Scientist: The target is actin-related protein 2/3 complex subunit 5 from Rhizoctonia solani: MADTAFRKIDVDKLEEDVLLATDLYDPDPRGPDGALADAKAKTAQVRTALSKGDTQGALSLILTDPPYGAEAEEAKAVTTSSVFLVLASTKAVDIPNILLSLESEQHDTLMKYLYKGMALQNESTVEVNSSVLLTWHEKLTELAGTGCIVRVMTDRRVV

The starting binder is a nanobody: EVQLVESGGGLVQPGGSLTLSCAASGFTFSRYVMAWYRQAPGKKRELVAGIHRSGGTIYMDSVKGRFTISRDNAKNSVYLQMNSLRAEDTAVYYCARLNKNKSTGRTYKHWGQGTLVTVSS

Here is the predicted structure of the unmutated complex.
């Protein structure tokens, strides 16, 4: 045994999700151009992952560090389209496995996109089937509970 | 070393019940997502039920309402209560710990040895 830091805890351990306070109230530190560049890079990686059948990897990636700032509307649109592509590309049988693999922060982020998608259906913008959104919502609510919904509804940051 | 040891499998008639247990050792049990998977002959291993470290649960559709996953962090154990068993539930059942590679973000599973459940009419 090398030392206490090595005692297998770091190698095989899942860490609990951490919600960073700085992500809740500050402008996106990347700025609008940086957020857009990041969103485009992630979209390319998402498309690559999906072509290999890696929907878990695609979703995990696109739900990390999403664009929030009011000046990042183009980044938000790009990211939203990429999220919906992943959701539509996922076989229903795979949804529980994928949700189990996500961190709690990613559950909250996904819920925000589900409600955004439902709102977009009402605005005549149709990028994803409403039944797909409802299926994901049902499964996510089953796993993460109504606490996830409350957190998302009370969070002022908008994806 | 991580060890997951399943027990409680056996032969049961349709409509019957079984409780599977998984004793875990070699890691801080309460910090991990745990799950039960099953593999029928000639089929892929599939998720049956999962339980998040926060206590949230999720089930495959065909077992929802019949199976209940639970965990006891004090005993380092995860359980699967299986009721109203059907022939289609016949499989080897595996306990799994879900792991995440921090550098890639991908998950992988540490498996137990499995316990056989046979539901025969």
């Amino acid at each position: 045994m090398a030392d206490t830091a090595f005692r297998k805890i770091d190698v095989d351990k899942l860490e609990e999700d951490v919600l960073l306070a700085t992500d809740l109230y500050d402008p996106d530190p990347r700025g609008p151009d940086g957020a857009l560049a990041d969103a485009k890079a992630k979209t390319a990686q998402v498309r690559t992952a999906l072509s290999k059948g890696d929907t878990q990897g695609a979703l995990s990636l696109i739900l990390t560090d999403p664009p929030y700032g009011a000046e990042a509307e183009e980044a938000k649109a790009v990211t939203t389209s990429s999220v919906f592509l992943v959701l539509a590309s996922t076989k229903a049988v795979d949804i529980p496995n994928i949700l189990l693999s996500l961190e709690s922060e990613q559950h909250d982020t996904l819920m925000k996109y589900l409600y955004k998608g439902m709102a977009l259906q009402n605005e005549s913008t149709v990028e994803v089937n409403s039944s797909v959104l409802l299926t994901w919502h049902e499964k996510l609510t089953e796993l993460a509970g109504t606490g996830c919904i409350v957190r998302v509804m009370t969070d002022r940051r908008v994806v | 070393e991580v060890q997951l040891v399943e027990s409680g499998g056996g032969l049961v008639q349709p409509g019957g019940s079984l409780t599977l247990s998984c004793a875990a050792s070699g890691f801080t049990f309460s910090r991990y997502v745990m799950a039960w998977y099953r593999q029928a002959p000639g089929k892929k291993r599939e998720l049956v039920a999962g339980i998040h470290r926060s206590g949230g649960t999720i089930y495959m559709d065909s077992v929802k309402g019949r199976f209940t996953i639970s965990r006891d962090n004090a005993k380092n154990s995860v359980y699967l209560q299986m009721n109203s068993l059907r022939a289609e539930d016949t499989a080897v059942y595996y306990c799994a710990r879900l792991n995440k590679n921090k550098s890639t973000g991908r998950t992988y599973k540490h498996w137990g040895q499995g316990t056989l459940v046979t539901v025969s009419s």

How does it sit?

Colleague: Every structure and outcome here is computed, not measured. Numbering is sequential along each chain, without an antibody scheme.

The site is mostly helical. Binder Val33, Leu47, Ile58 and Leu98 gather around target Leu100, and binder Tyr37 hydrogen-bonds to target Asn97. Salt bridges join binder Arg53 and Lys100 to target Glu103, and binder Asp61, Lys64 and Arg106 to target Lys139, Glu142 and Asp54, respectively.

Scientist: What if the binder changes glycine 26 to asparagine and glycine 56 to methionine?

Colleague: Gly26 in CDR1 has no steady contact, while Gly56 in CDR2 grazes target Leu143. The variant ranks far worse than the start, with no reliable pose. Either glycine might provide needed room or flexibility.

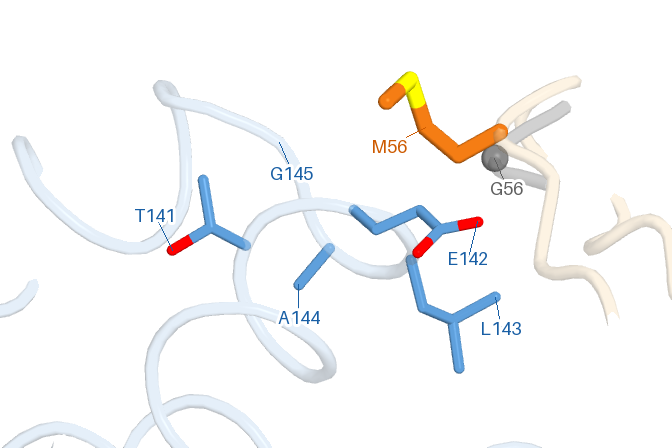
Glycine 56 to methionine near target Glu142 and Leu143, with the old side chain gray, the new one orange and target residues blue. The close-ups each come from a single predicted structure, whose polar contacts are dashed; the text follows the consensus of the predictions, so the two can differ.

Scientist: And glycine 56 to isoleucine, with asparagine 99 to tyrosine?

Colleague: Gly56 lies at the edge of target Leu143; Asn99 in CDR3 has no lasting partner. This ranks far worse too, and its placement is uncertain. A branched side chain may fit poorly at 56.

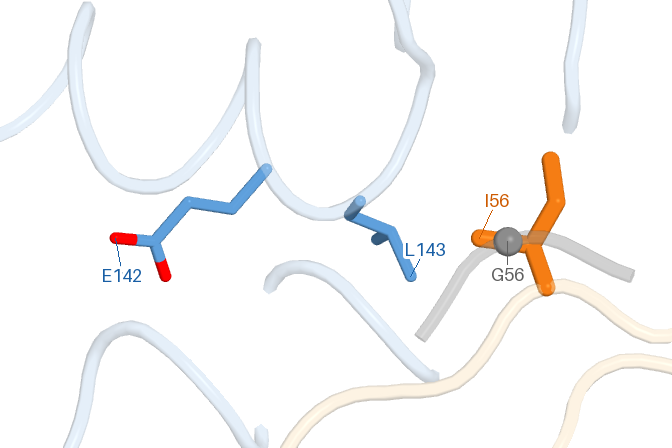
Glycine 56 to isoleucine beside target Glu142 and Leu143.

Scientist: What about glycine 56 to methionine with lysine 109 to glutamine?

Colleague: Lys109 in CDR3 brushes target Asn97, as Gly56 does target Leu143. The ranking is far worse. Met56 rests against that leucine and binder Thr107 gains a hydrogen bond to target Ser101's backbone, but binder Tyr37 and Ile58 lose their packing on target Asn97 and Leu100, respectively. Bulk at 56 may displace the central contacts, though no variant isolates it.

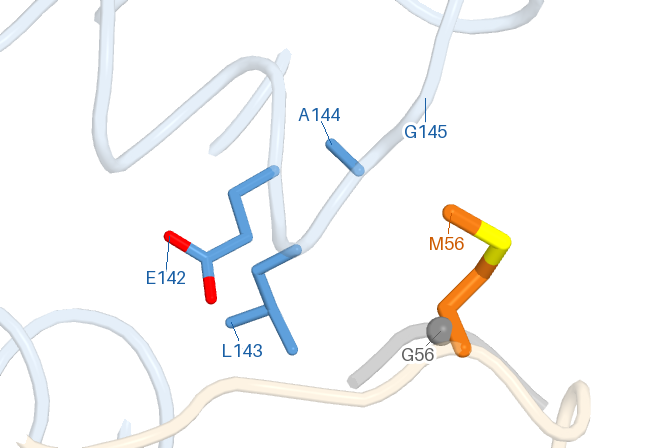
Glycine 56 to methionine near target Glu142 through Gly145.

Scientist: How do valine 33 to isoleucine and arginine 53 to alanine fare?

Colleague: Val33 in CDR1 touches target Leu100, and Arg53 in CDR2 pairs with target Glu103. Together the replacements rank worse. Ile33 keeps its contact, but the salt bridge disappears, as does binder Tyr37's packing on target Asn97. Either lost charge or added bulk could be responsible.

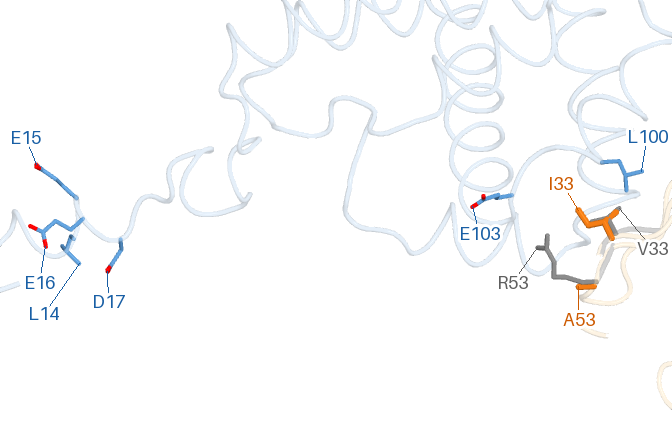
Valine 33 to isoleucine and arginine 53 to alanine, with target Leu100 and Glu103.

Scientist: Threonine 57 to phenylalanine and isoleucine 58 to glutamate?

Colleague: In CDR2, Thr57 skims target Glu142 and Leu143, while Ile58 nestles among target Pro96, Leu100, Lys139, Glu142 and Leu143. This variant ranks far worse and has no dependable pose. Burying a charge against so much hydrocarbon is probably costly, although Phe57 may contribute.

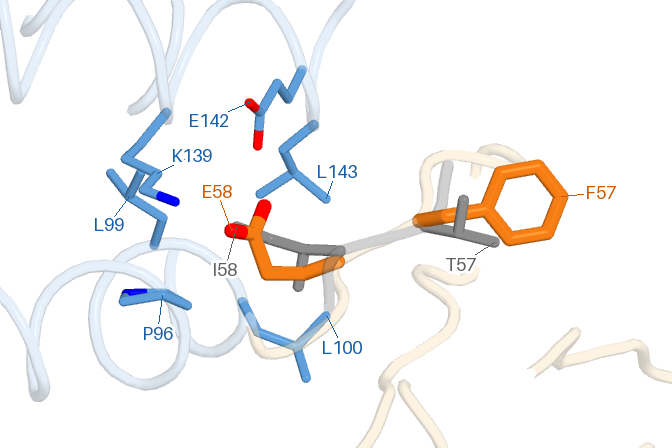
Isoleucine 58 to glutamate and threonine 57 to phenylalanine, near target Pro96, Leu100 and Leu143.

Scientist: And isoleucine 58 to valine alone?

Colleague: That trims one carbon from the side chain between target Pro96, Leu100 and Leu143. It ranks far worse, leaving the pose unsettled. Being hydrophobic is apparently insufficient; the site seems to need isoleucine's reach.

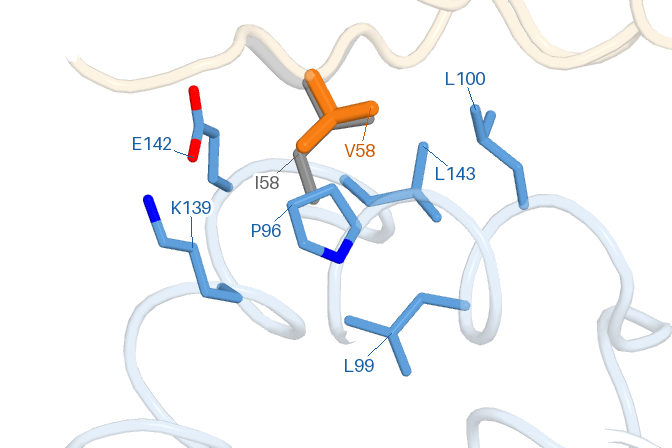
Isoleucine 58 to valine among target Pro96, Leu100 and Leu143.

Scientist: What about asparagine 99 to serine and arginine 106 to lysine, in CDR3?

Colleague: Asn99 has no regular contact, and Arg106 bridges to target Asp54. The ranking is about unchanged, so the parent sequence stays. The bridge goes, while binder Lys100 gains hydrogen bonds to target Ser60 and Gln106. The bridge may be dispensable, or its loss offset.

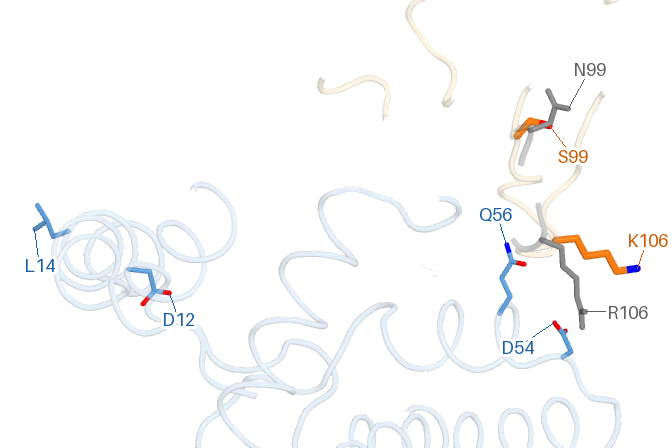
Arginine 106 to lysine and asparagine 99 to serine, with target Asp54 and Gln56.

Scientist: Suppose we take valine 33 to leucine and glycine 105 to threonine?

Colleague: Val33 meets target Leu100; Gly105 in CDR3 lightly touches target Gln56 and Ser60. The pair ranks far worse. No trustworthy pose emerges, so crowding at either position is only a guess.

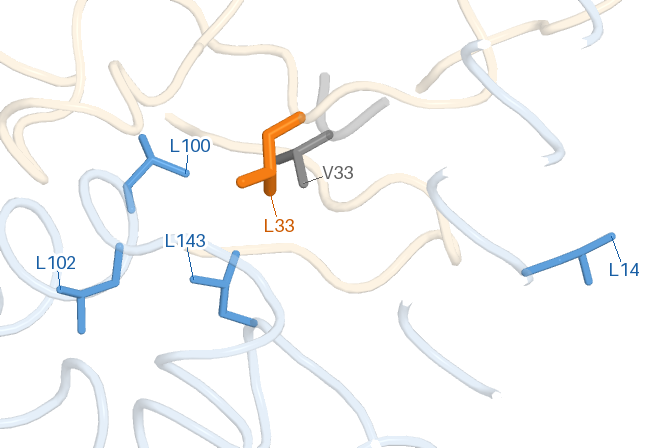
Valine 33 to leucine near target Leu100 and Leu102.

Scientist: Valine 33 to isoleucine together with isoleucine 58 to valine?

Colleague: Both original residues lean on target Leu100. The result ranks far worse, without a clear placement. Adding a carbon at 33 evidently does not make up for removing one at 58.

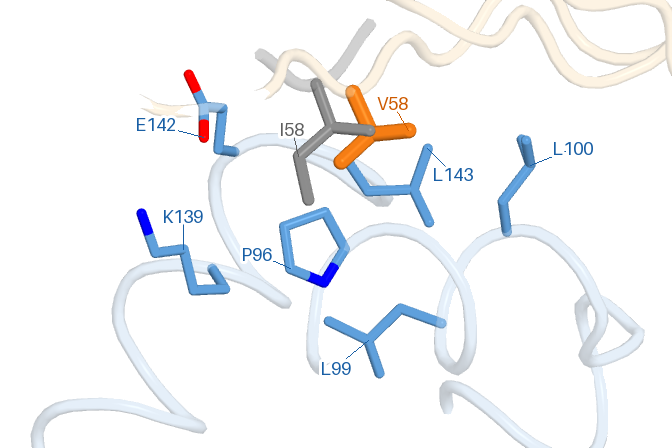
Isoleucine 58 to valine, with target Pro96, Leu100 and Leu143.

Scientist: And arginine 31 to leucine with valine 33 to phenylalanine?

Colleague: Of these CDR1 residues, only Val33 has a steady partner, target Leu100. This ranks far worse, with no convincing pose. An aromatic ring may be too large at 33, though the effects cannot be separated.

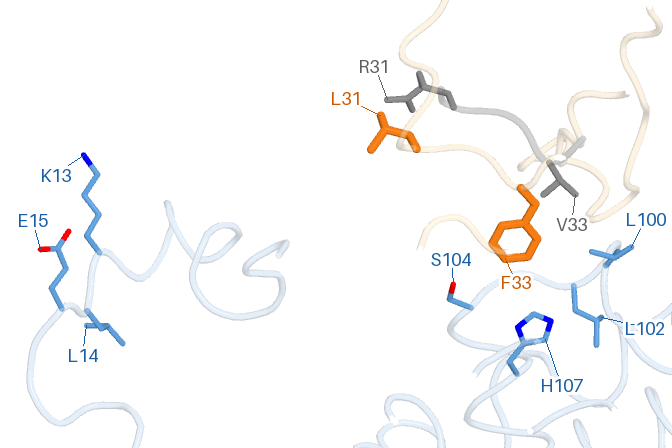
Valine 33 to phenylalanine and arginine 31 to leucine, with target Leu14, Leu100 and His107.

Scientist: What happens with arginine 53 to lysine and lysine 100 to glutamate?

Colleague: Arg53 and CDR3's Lys100 both form salt bridges with target Glu103. The variant ranks better and becomes the parent sequence. Lys53 keeps its bridge and binder His52 now lies against target His107, while Glu100 sits near target Glu103, a like charge. A better CDR2 fit may outweigh that repulsion, but neither replacement is isolated.

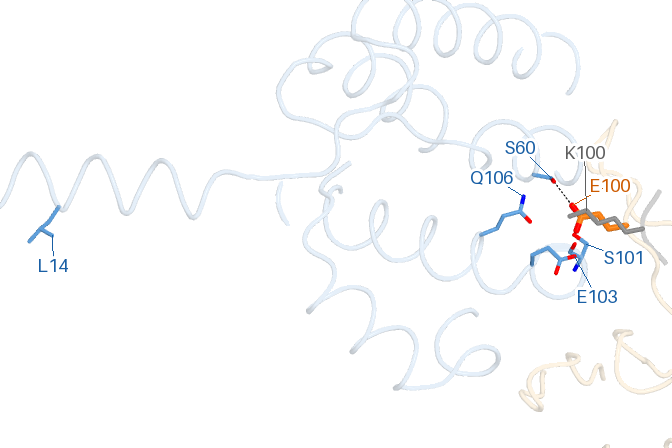
Lysine 100 to glutamate near target Ser60, Glu103 and Gln106.

Scientist: From there, arginine 106 to tyrosine and lysine 109 to histidine?

Colleague: Arg106 packs and pairs with target Asp54, and Lys109 just reaches target Asn97. This ranks about level and is not kept. Tyr106 only grazes target Gln56, and His109 has no steady contact, again suggesting that the bridge matters little.

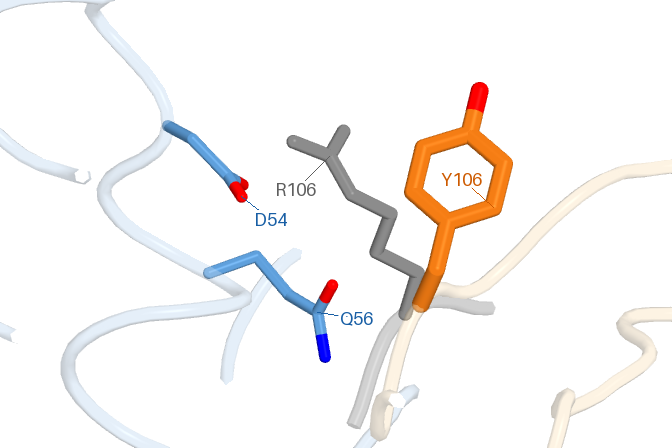
Arginine 106 to tyrosine beside target Asp54 and Gln56.

Scientist: Glycine 50 to alanine and tyrosine 59 to phenylalanine?

Colleague: In CDR2, Gly50 brushes target Leu100, and Tyr59 makes a backbone hydrogen bond to target Glu142. The outcome is a far worse ranking and an unresolved pose. Phenylalanine could keep a backbone bond, so crowding at 50 is plausible, though the missing hydroxyl might also matter.

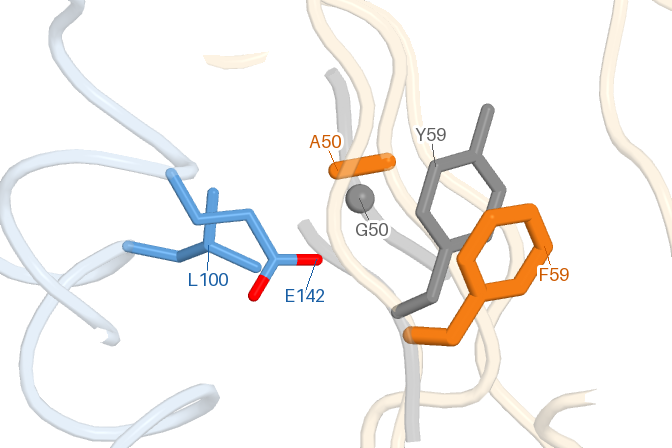
Tyrosine 59 to phenylalanine and glycine 50 to alanine, with target Leu100 and Glu142.

Scientist: How about histidine 52 to leucine and lysine 53 to histidine?

Colleague: His52 touches target His107 and hydrogen-bonds to target Leu102's backbone; Lys53 pairs with target Glu103. This ranks far worse and cannot be placed reliably. Leucine's side chain cannot hydrogen-bond and histidine is mostly neutral, so both polar links probably suffer.

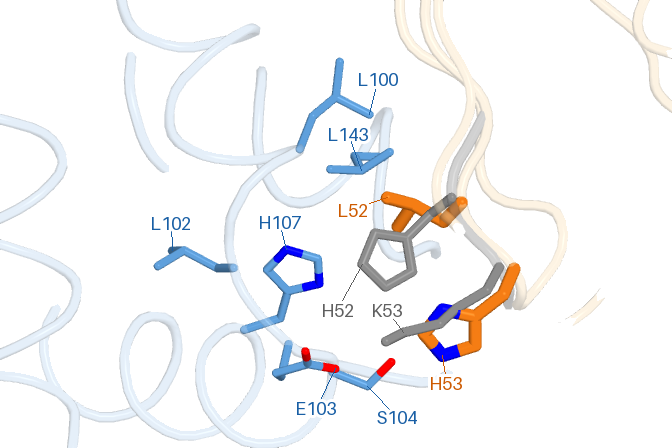
Histidine 52 to leucine and lysine 53 to histidine, laid onto the parent's pose near target Leu102, Glu103 and His107.

Scientist: And valine 33 to threonine alone?

Colleague: Val33 sits against target Leu100. Threonine ranks better and joins the parent sequence. It keeps that packing with nearly the same shape, a hydroxyl replacing a methyl. The contacts do not explain the gain.

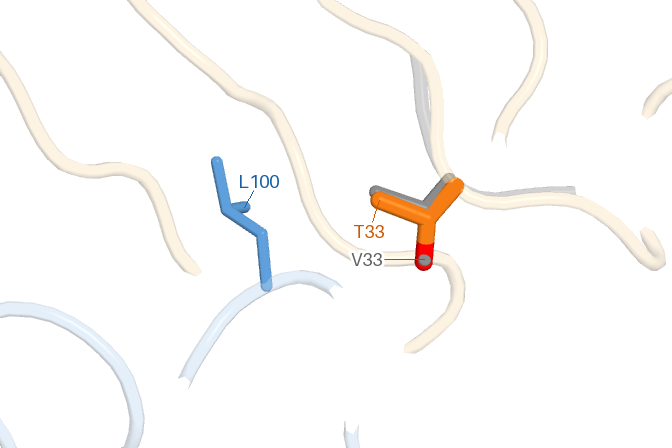
Valine 33 to threonine beside target Leu100.

Scientist: Histidine 52 to valine with arginine 106 to valine?

Colleague: His52 now contacts target Leu100 and His107 while bonding to target Leu102's backbone, and Arg106 bridges to target Asp54. The variant ranks far worse. Val52 rests on target Leu143 instead, and Val106 has no lasting contact. Since other variants tolerate losing Arg106, His52 is the likelier cause.

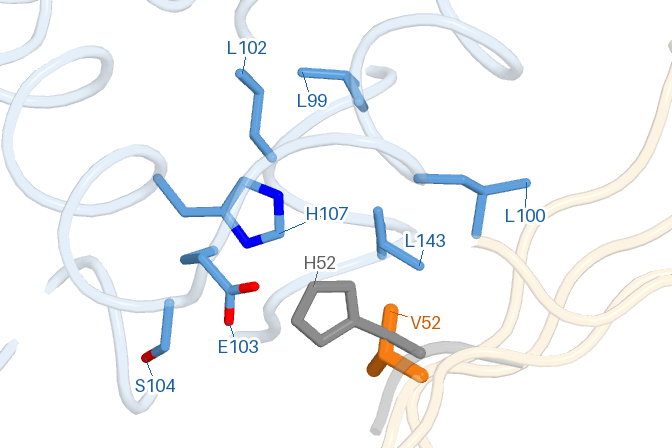
Histidine 52 to valine among target Leu100, Leu102, His107 and Leu143.

Scientist: What about leucine 98 to tyrosine and glutamate 100 to lysine?

Colleague: In CDR3, Leu98 touches target Leu100, and Glu100 lies near target Glu103. This ranks better, and both replacements carry forward. Tyr98 covers target Leu100 and Ser101 and hydrogen-bonds to target Asn97, while Lys100 restores its salt bridge. Binder Met60 gains packing on target Val93 and Pro96, and binder Lys109 bonds to target Asn97. Tyrosine's ring and hydroxyl seem suited to this partly polar surface, though the charge reversal may share the credit.

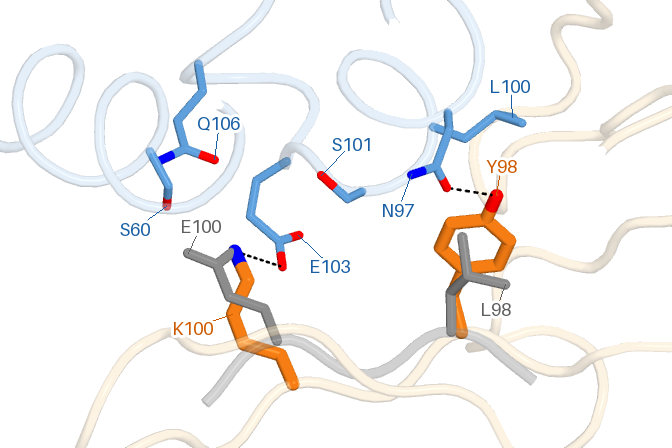
Leucine 98 to tyrosine and glutamate 100 to lysine, with target Asn97, Leu100, Ser101 and Glu103.

Scientist: And lysine 100 to leucine with serine 103 to arginine?

Colleague: Lys100 pairs with target Glu103, while binder Ser103, also in CDR3, has no steady partner. The ranking hardly moves, and neither is kept. The new leucine only skims target Glu103, the arginine finds no partner, and binder Thr107 gains a backbone hydrogen bond to target Gln56. This salt bridge also looks optional.

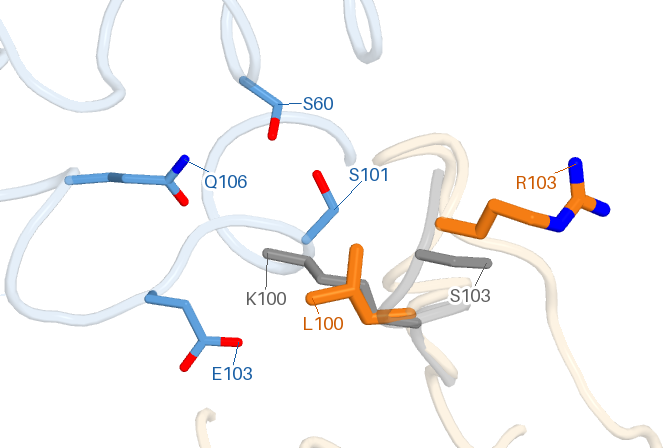
Lysine 100 to leucine and serine 103 to arginine, near target Ser60 and Glu103.

Scientist: Which design is best overall?

Colleague: The one carrying valine 33 to threonine, arginine 53 to lysine and leucine 98 to tyrosine. It ranks far better than the start, with a confidently predicted interface: EVQLVESGGGLVQPGGSLTLSCAASGFTFSRYTMAWYRQAPGKKRELVAGIHKSGGTIYMDSVKGRFTISRDNAKNSVYLQMNSLRAEDTAVYYCARYNKNKSTGRTYKHWGQGTLVTVSS

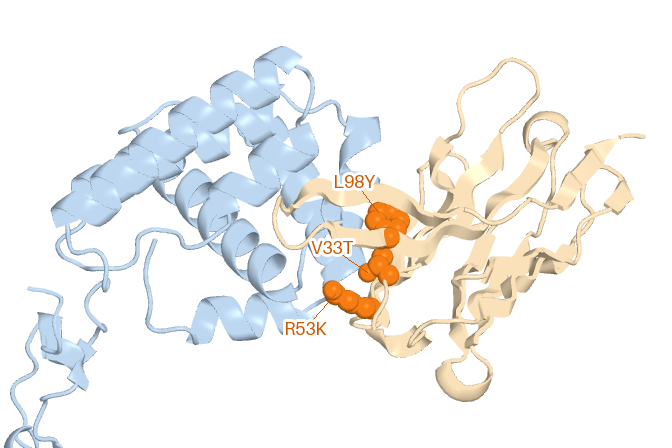
The whole final complex, with the target pale blue, the binder pale orange and side chains that differ from the start as orange spheres.

Scientist: So what does this target want from a binder?

Colleague: The predictions favor a close fit around target Leu100, with isoleucine at binder position 58, small threonine at 33 and probably tyrosine at 98, reaching target Asn97. They also appear to favor histidine at 52, for target Leu102's backbone and His107, and a positive side chain at 53, facing target Glu103. Binder framework residues Tyr37, Leu47, Met60, Asp61 and Lys64 add packing and polar contacts, though no variant tests them.

Charges at binder positions 100 and 106 look negotiable. The predictions argue against shortening Ile58 and, less certainly because the replacements come in pairs, against putting a charge there, enlarging residue 33, replacing His52, or adding side chains at Gly50 and Gly56.